# Lecture notes: an antibody Fv on a MerR-type helix-turn-helix domain

## The surface and the starting design

The binder covers a patch of mostly helical surface with a greasy, partly aromatic middle, an acidic stretch to one side, and loops at its edges. The target is the HTH merR-type domain-containing protein from Streptococcaceae; domains of this family typically bind DNA. The binder is an antibody Fv, a heavy chain (H:) paired with a light chain (L:).

Every structure and every verdict on binding below was computed, and no experiment stands behind any of them.

Target sequence: MNVKEVAKLAGISVRTLHHYDKIGLLVPTRNAWNDYRDYSDDDLDKLQQICFFKACGFPLTEIQHLLGSSTV

Starting design, both chains: VH: QVQLQESGPGLVKPSETLSLTCAVSGYVINRYTYWGWIRQPPGKGLEWIGSINGRGSAYYNPSLKSRVTISVDTSKNQFSLKLSSVTAADTAVYYCAGTLPFKFAFRNWGQGTLVTVSS VL: QSVLTQPPSVSAAPGQKVTISCSGSSSDFDGLAMSWYQQLPGTAPKLLIYDNSERPSGIPDRFSGSKSGTSATLGITGLQTGDEADYYCGTILLDMSHVFGGGTKLEIK

Modelled complex:
Amino acid sequence: MNVKEVAKLAGISVRTLHHYDKIGLLVPTRNAWNDYRDYSDDDLDKLQQICFFKACGFPLTEIQHLLGSSTV
Amino acid sequence: QVQLQESGPGLVKPSETLSLTCAVSGYVINRYTYWGWIRQPPGKGLEWIGSINGRGSAYYNPSLKSRVTISVDTSKNQFSLKLSSVTAADTAVYYCAGTLPFKFAFRNWGQGTLVTVSS
Amino acid sequence: QSVLTQPPSVSAAPGQKVTISCSGSSSDFDGLAMSWYQQLPGTAPKLLIYDNSERPSGIPDRFSGSKSGTSATLGITGLQTGDEADYYCGTILLDMSHVFGGGTKLEIK
Repeated sequence: MNVKEVAKLAGISVRTLHHYDKIGLLVPTRNAWNDYRDYSDDDLDKLQQICFFKACGFPLTEIQHLLGSSTV
Repeated sequence: QVQLQESGPGLVKPSETLSLTCAVSGYVINRYTYWGWIRQPPGKGLEWIGSINGRGSAYYNPSLKSRVTISVDTSKNQFSLKLSSVTAADTAVYYCAGTLPFKFAFRNWGQGTLVTVSS
Repeated sequence: QSVLTQPPSVSAAPGQKVTISCSGSSSDFDGLAMSWYQQLPGTAPKLLIYDNSERPSGIPDRFSGSKSGTSATLGITGLQTGDEADYYCGTILLDMSHVFGGGTKLEIK
């Protein structure tokens, strides 16, 4: 799933997804042919966790720590 | 157009189990959306009972948790409520509702069905 | 115990503005994304506002939401007789449970 499809699905901006990638919060693989972001099912599961913690008022730095704990 | 429709008996005897099903059309139940049951006693406010996603992860109102089971059947695109050991206090309009993907507010609601607990 | 408190009723004349408050019982509500629902008489609730201030498609901009700390506000401008309804705030907690406020009856006089 490309970045535009994910943004539409999740009701967030492409800029937000780029920011998550830039800060290392949600880093999708890149398509080998066109270098576009390719979000896997695991990436979408992580995005849902990010969206939940944001709805609970956590800053992105805290979310990054929480997800690191759960994925280790 | 996403549509939700509650079904089940409108009359349940005290001490028995209330059982409802919600049929979802126009959207496929998946793991990124939550599907909830909310009830409203006549003349009263809304009470969340519980929610489930398409992978079967369920969450329940702590005050009801011991009596509630919510399940999902993705092959039928339906989810269900069982509330055991009912009393007159469980008389209410029961709504099913669903979230948008990656959202937690209830976007789509069924019309509601009245369930009366009476001898 | 996590409680959202709303006034039982508010009233205003057609064409006026009204606000409806929703107050969280503890600091645990600070930062939580608030939603608002309209329930017209004899109908199911309808989502008006999510994520504190966002309107789903089909909701006119005369409905607005804001949040400060543990308190949220629904604003309705240009009041119409068809706005006479019950209004509920709601949120999701860290344990994935949902909480609704007690509801506010809007009367148009």

Numbering runs sequentially along each chain and does not follow an antibody scheme. Residues without a prefix belong to the target.

In the starting model, the heavy chain covered L9, A10, L44, L47, Q48 and C51, mainly through H:F102 in CDR-H3. H:P101 sat on L9, and H:F104 on C51 and F52. In CDR-H1, H:R31 reached the acidic residues D41 and D45, beside H:Y32. The light chain covered the stretch from F52 to F58: L:I92 and L:M96 lay on F52, L:L94 on C56 and F58, and L:L32 on C56, while L:G31 and L:A33 made backbone hydrogen bonds to G57 and A55.

Each design below changes the running best, which moves only when a design is predicted to beat it. Pause at each heading and guess.

## H:R31V

This CDR-H1 swap is predicted to bind worse, so the running best stayed the starting design. H:R31 had paired its positive charge with D45 and hydrogen-bonded through its side chain to the backbone of D41. H:V31 still touched D41, L44 and D45, but only by packing. H:R55 picked up a salt bridge with D42, while the light-chain backbone bonds to G57 and A55 disappeared. The likely reason is that an uncharged side chain cannot answer the acids here.

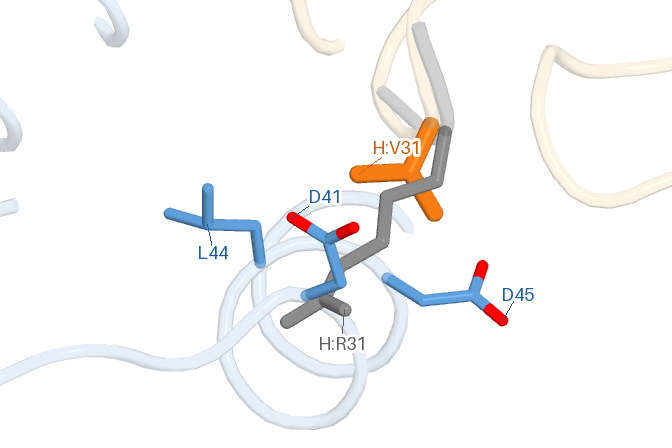
Close-up of H:R31V, with the old side chain in gray, the new one in orange and target residues D41, L44 and D45 in blue; the old binder is laid onto the new pose. In every panel, a dashed line is a polar contact in that particular model; a bond that most other predictions lack is treated as absent in the text.

## L:M96R

Here there was a predicted gain, and L:R96 was carried forward into the running best. The position is in CDR-L3, against F52. Methionine packed on that ring, and so did arginine, so the contacts alone do not explain the improvement. One possible contribution is that a positive charge can sit favorably beside an aromatic ring.

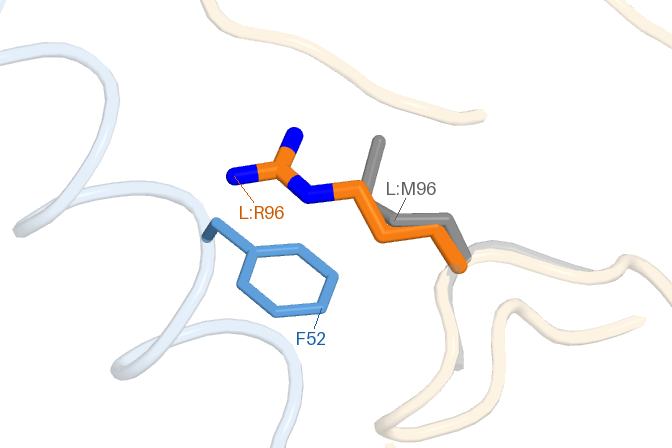
Close-up of L:M96R beside target residue F52.

## H:P101F

A large predicted loss followed this swap in CDR-H3, and H:P101 was kept. Proline had packed on L9, and phenylalanine packed on L9 too. With the contact unchanged, the damage must lie elsewhere; the much larger side chain may simply be hard to fit at this point in the loop.

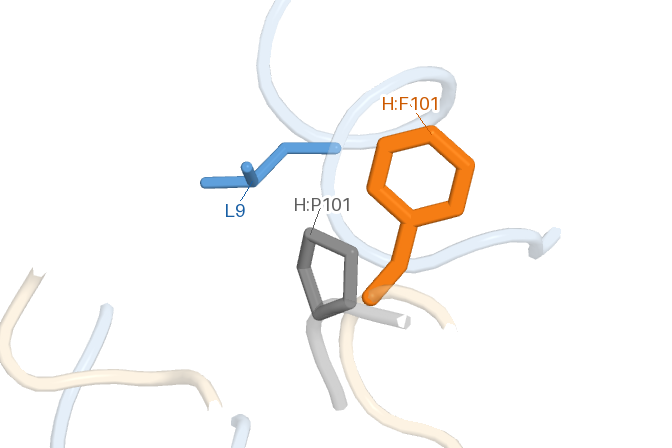
Close-up of H:P101F beside target residue L9.

## H:F102M

This swap is predicted to be neutral, and the running best kept H:F102. The phenylalanine is the broad central contact of CDR-H3, lying on L9, A10, L44, L47, Q48 and C51. Methionine held all of these except L9, which H:Y32 now covered instead. Both side chains are large and nonpolar, which probably explains why so little changed.

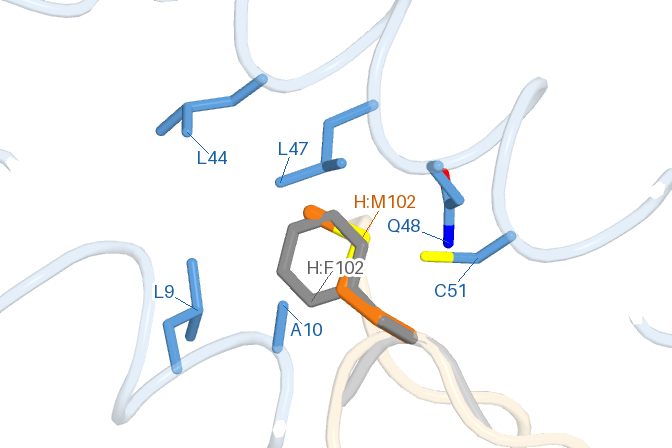
Close-up of H:F102M among target residues L9, A10, L44, L47, Q48 and C51.

## H:Y32K

Lysine at this CDR-H1 position is predicted to be deleterious, and the tyrosine stayed. In the running best, H:Y32 packed on L44 and its backbone hydrogen-bonded to Q48. H:K32 kept both contacts. What changed was the character of the side chain: a charged, flexible one replaced an aromatic ring against a leucine, which is a plausible cost.

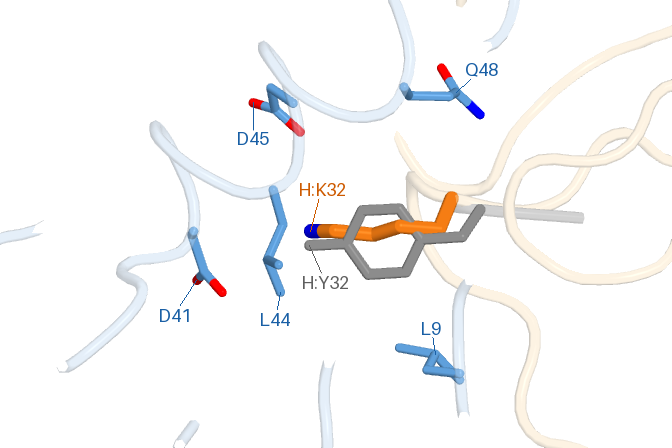
Close-up of H:Y32K near target residues L9, D41, L44, D45 and Q48.

## H:P101G with L:G31D

Together, these two swaps are predicted to be tolerated, with no clear change either way, and neither was carried forward. H:G101 made only marginal contact with L9, A10 and G11, where proline had packed on L9. In CDR-L1, L:D31 kept the backbone hydrogen bond to G57 and added packing on it. Around them, H:Y32 gained contacts with L9, D41 and Q48, while H:R31 lost its salt bridge with D45. Gains and losses may have roughly cancelled, but the pair cannot show what either swap does alone.

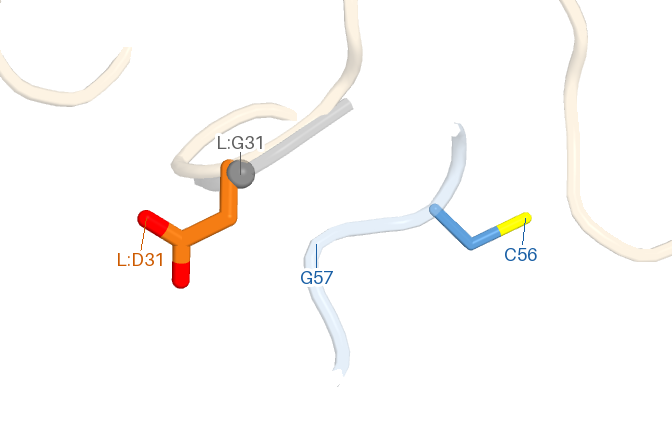
Close-up of L:G31D beside target residues C56 and G57.

## H:F102Y

Binding is predicted to be about the same, so H:F102 remained. Tyrosine still packed on L9, A10, L47, Q48 and C51. At L44 it exchanged packing for a hydrogen bond from its side chain to the backbone. The ring survived and the added hydroxyl found a partner, which may be why it cost nothing noticeable.

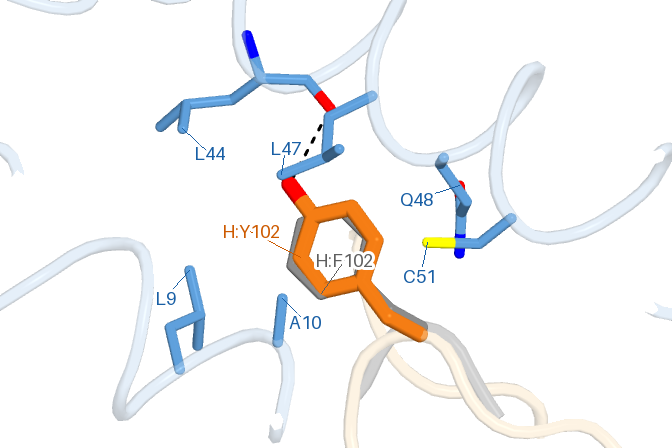
Close-up of H:F102Y among target residues L9, A10, L44, L47, Q48 and C51.

## H:K103D

This CDR-H3 swap is predicted to bind worse, and the lysine was kept. H:K103 had only grazed A10 and G11, and H:D103 made no steady contact with the target at all. So slight a loss of contact hardly accounts for the result. The swap also reversed the side chain's charge, which may matter more.

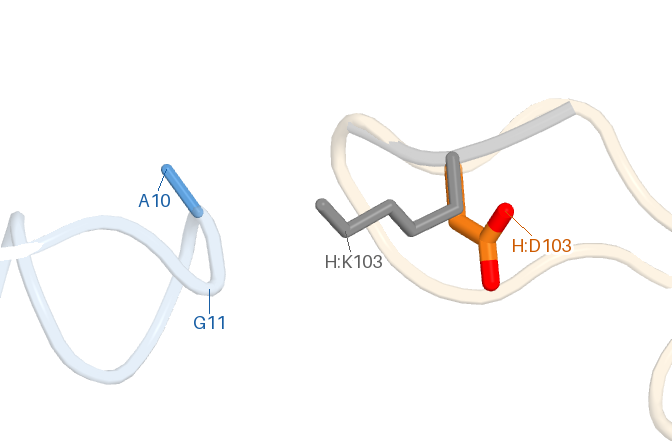
Close-up of H:K103D near target residues A10 and G11.

## H:Y32F

Removing one hydroxyl is predicted to be advantageous, and H:F32 joined L:R96 in the running best. The listed contacts were the same before and after: packing on L44, and a backbone hydrogen bond to Q48. The tyrosine's hydroxyl had no steady partner in this model, so a plausible reading is that a purely nonpolar ring suits the leucine better.

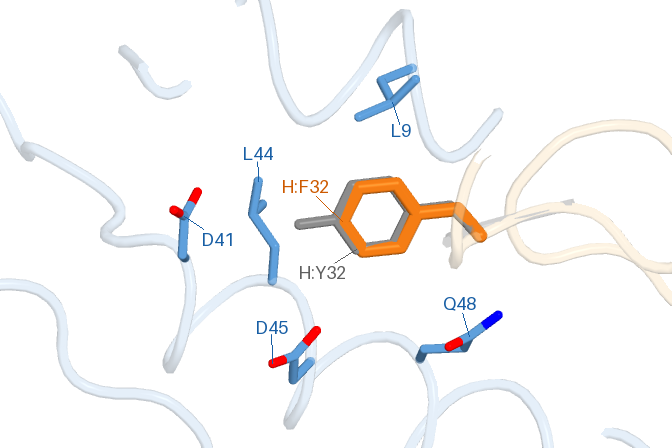
Close-up of H:Y32F near target residues L9, D41, L44, D45 and Q48.

## L:L94T

This CDR-L3 swap is predicted to be neutral, and the leucine stayed. L:L94 had packed on F53, C56 and F58; the smaller L:T94 kept only C56. Losing two aromatic neighbors might be expected to hurt, and the contacts do not say why it didn't.

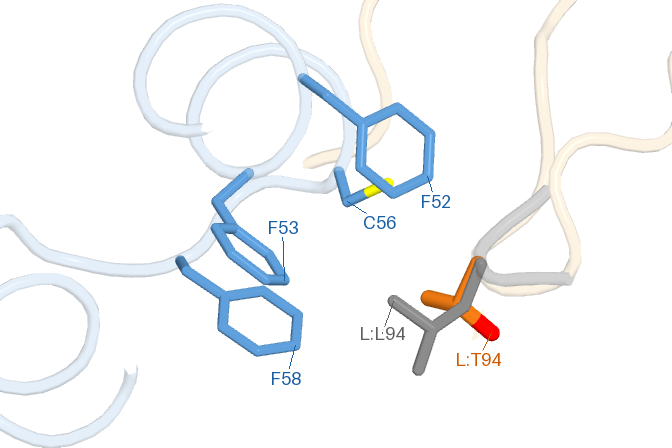
Close-up of L:L94T near target residues F52, F53, C56 and F58.

## H:F102W with H:F104D

The pair is predicted to be highly damaging, and both phenylalanines stayed. H:F102 had filled the central patch, and H:F104 had packed on C51, F52 and A55. The model of the new design was too uncertain for its contacts to be read. Placing a negative charge where a ring had met nonpolar neighbors is a reasonable suspect, but the blame cannot be divided between the two swaps.

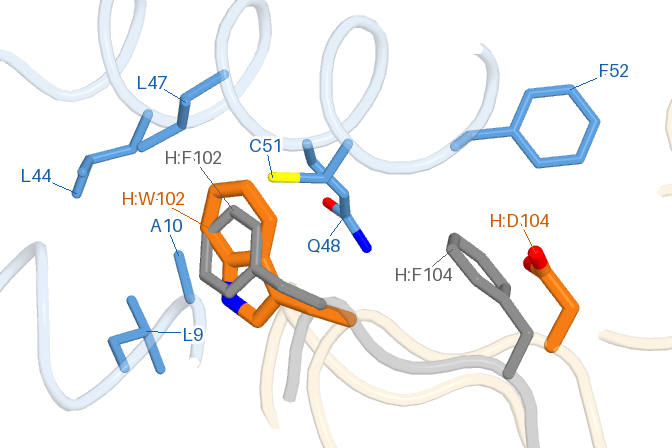
Close-up of H:F102W and H:F104D near target residues L9, A10, L44, L47, Q48, C51 and F52.

## H:K103W with L:L94E

These two swaps brought a large predicted loss, and neither was kept. H:W103 gained a side-chain hydrogen bond to the backbone of A10, where lysine had made only marginal contact. L:E94 held C56 and F58 but let go of F53, and H:F104 lost A55. A negative charge among aromatic side chains is a possible cause, as is the loss of the lysine; the pair does not separate them.

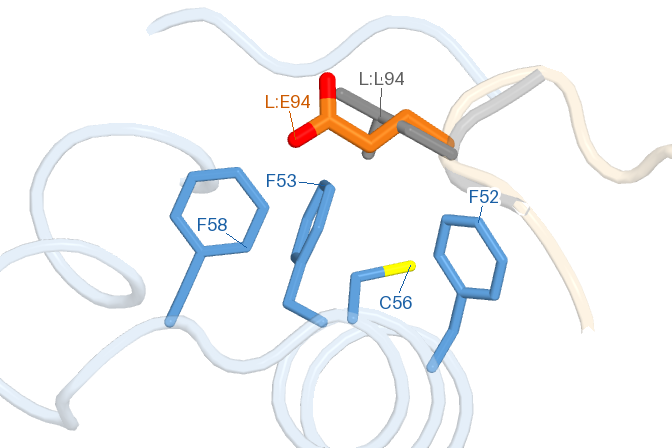
Close-up of L:L94E near target residues F52, F53, C56 and F58.

## L:L94H

Histidine at this position is predicted to be tolerated, with no real change, and the leucine remained. L:H94 gave up F53 and F58, kept its packing on C56, and added a side-chain hydrogen bond to that residue's backbone. The new polar contact may have made up for the lost packing.

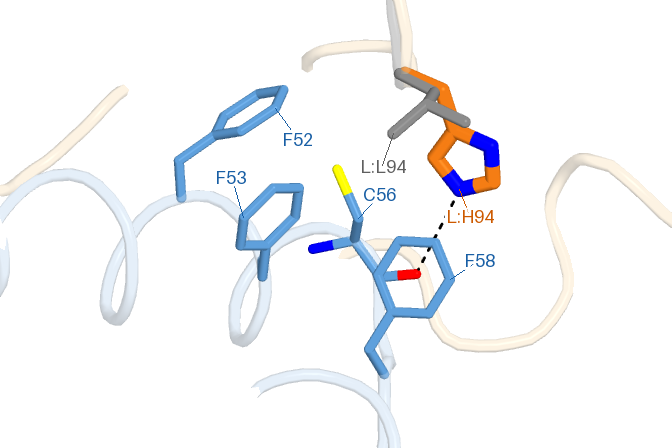
Close-up of L:L94H near target residues F52, F53, C56 and F58.

## H:T33V with H:F104I

This pair is predicted to bind better, and both swaps were carried forward. H:33, in CDR-H1, had no steady contact with the target before or after. H:I104 barely reached A55, where phenylalanine had packed on C51, F52 and A55. H:K103 gained packing on G11, and the backbone bond from H:F32 to Q48 was lost. On balance the contacts do not explain the gain, and it belongs to the pair, not to either swap.

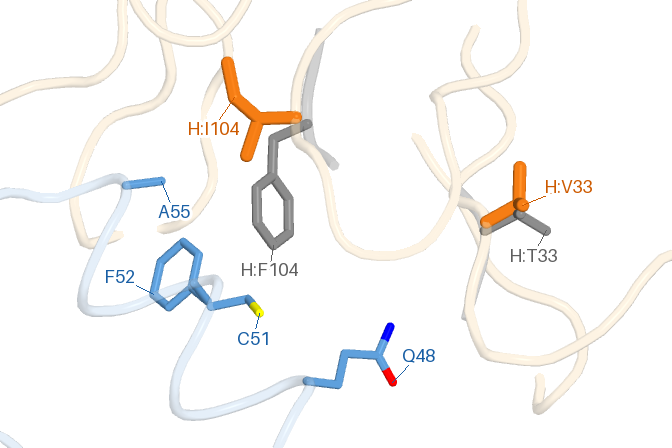
Close-up of H:F104I and H:T33V near target residues Q48, C51, F52 and A55.

## H:K103V with L:I92W

The combination is predicted to be far worse, and both original residues stayed. In the running best, H:K103 packed on G11 and hydrogen-bonded through its side chain to the G11 backbone, while L:I92 packed on F52. Neither replacement made steady contact with the target, and L:L94 also lost F52. Valine cannot make the lysine's hydrogen bond, and tryptophan may be too bulky beside F52, but the two effects are not separated.

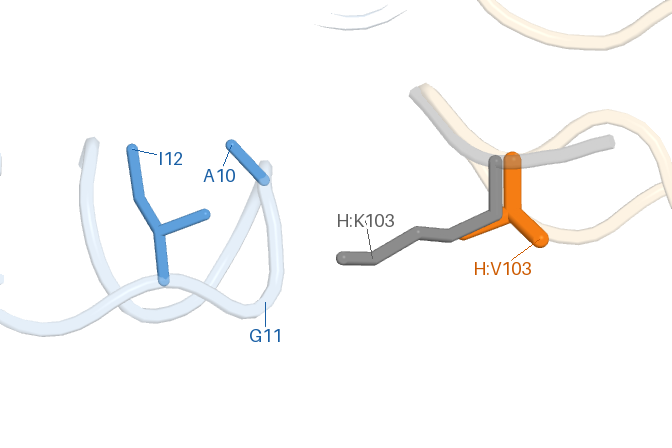
Close-up of H:K103V near target residues A10, G11 and I12.

## H:R31E

Reversing this charge is predicted to be deleterious, and the arginine was kept. H:R31 had formed salt bridges with D41 and D45, along with a side-chain hydrogen bond to the D41 backbone. H:E31 kept only the backbone hydrogen bond to Q48 and placed its negative charge close to D45. Repulsion between like charges is the likely reason.

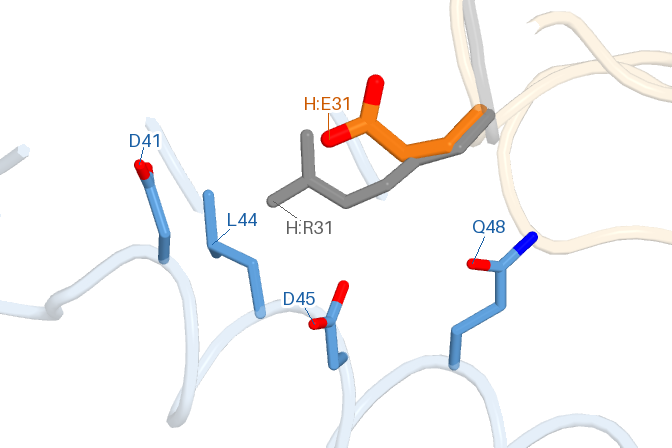
Close-up of H:R31E near target residues D41, L44, D45 and Q48.

## The overall best

The best design carries L:M96R, H:Y32F, H:T33V and H:F104I, and is predicted to bind far better than the starting design.

Best design, both chains: VH: QVQLQESGPGLVKPSETLSLTCAVSGYVINRFVYWGWIRQPPGKGLEWIGSINGRGSAYYNPSLKSRVTISVDTSKNQFSLKLSSVTAADTAVYYCAGTLPFKIAFRNWGQGTLVTVSS VL: QSVLTQPPSVSAAPGQKVTISCSGSSSDFDGLAMSWYQQLPGTAPKLLIYDNSERPSGIPDRFSGSKSGTSATLGITGLQTGDEADYYCGTILLDRSHVFGGGTKLEIK

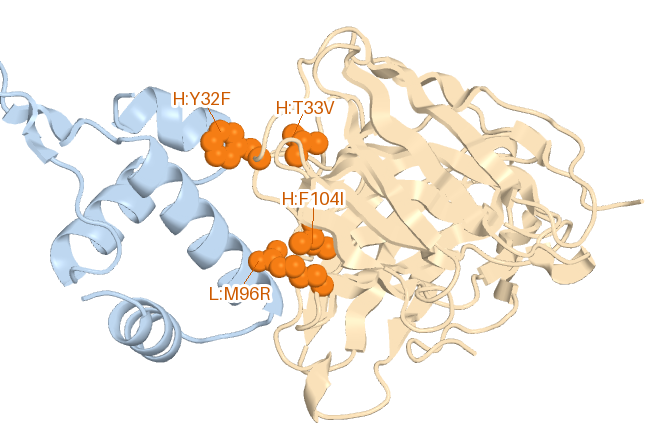
The whole final complex, with the target in pale blue, the binder in pale orange, and the side chains that differ from the start as orange spheres.

## What this target wants from a binder

The predictions favor a positive charge facing D41 and D45. At H:31, arginine was preferred to both valine and glutamate. In the final model H:R55 also bridges to D45, though it was never varied.

Next to that charge, the leucines want a nonpolar ring. At H:32, phenylalanine was favored over tyrosine, and tyrosine over lysine. At H:102, the central position over L9, A10, L47, Q48 and C51, a large, mainly nonpolar side chain is favored: phenylalanine, methionine and tyrosine came out alike, while tryptophan was seen only beside H:F104D.

Near L9 and G11, the predictions favor keeping H:P101 and avoiding the bulk of phenylalanine there; glycine was tolerated, though only alongside L:G31D. Lysine is the favored choice at H:103. Aspartate was worse on its own, and tryptophan and valine appeared only in pairs that did far worse.

Around F52 to F58, arginine is favored over methionine at L:96. L:94 is forgiving, accepting leucine, threonine or histidine, but glutamate is a risk, having appeared only in a failing pair. Keeping isoleucine at L:92 is the cautious choice, since tryptophan was likewise tried only in a poor pair. H:T33V and H:F104I are best treated as a unit, because neither was tested alone.

Above all, the predictions advise against negative charge facing the acids, and urge caution about placing it among the aromatic residues.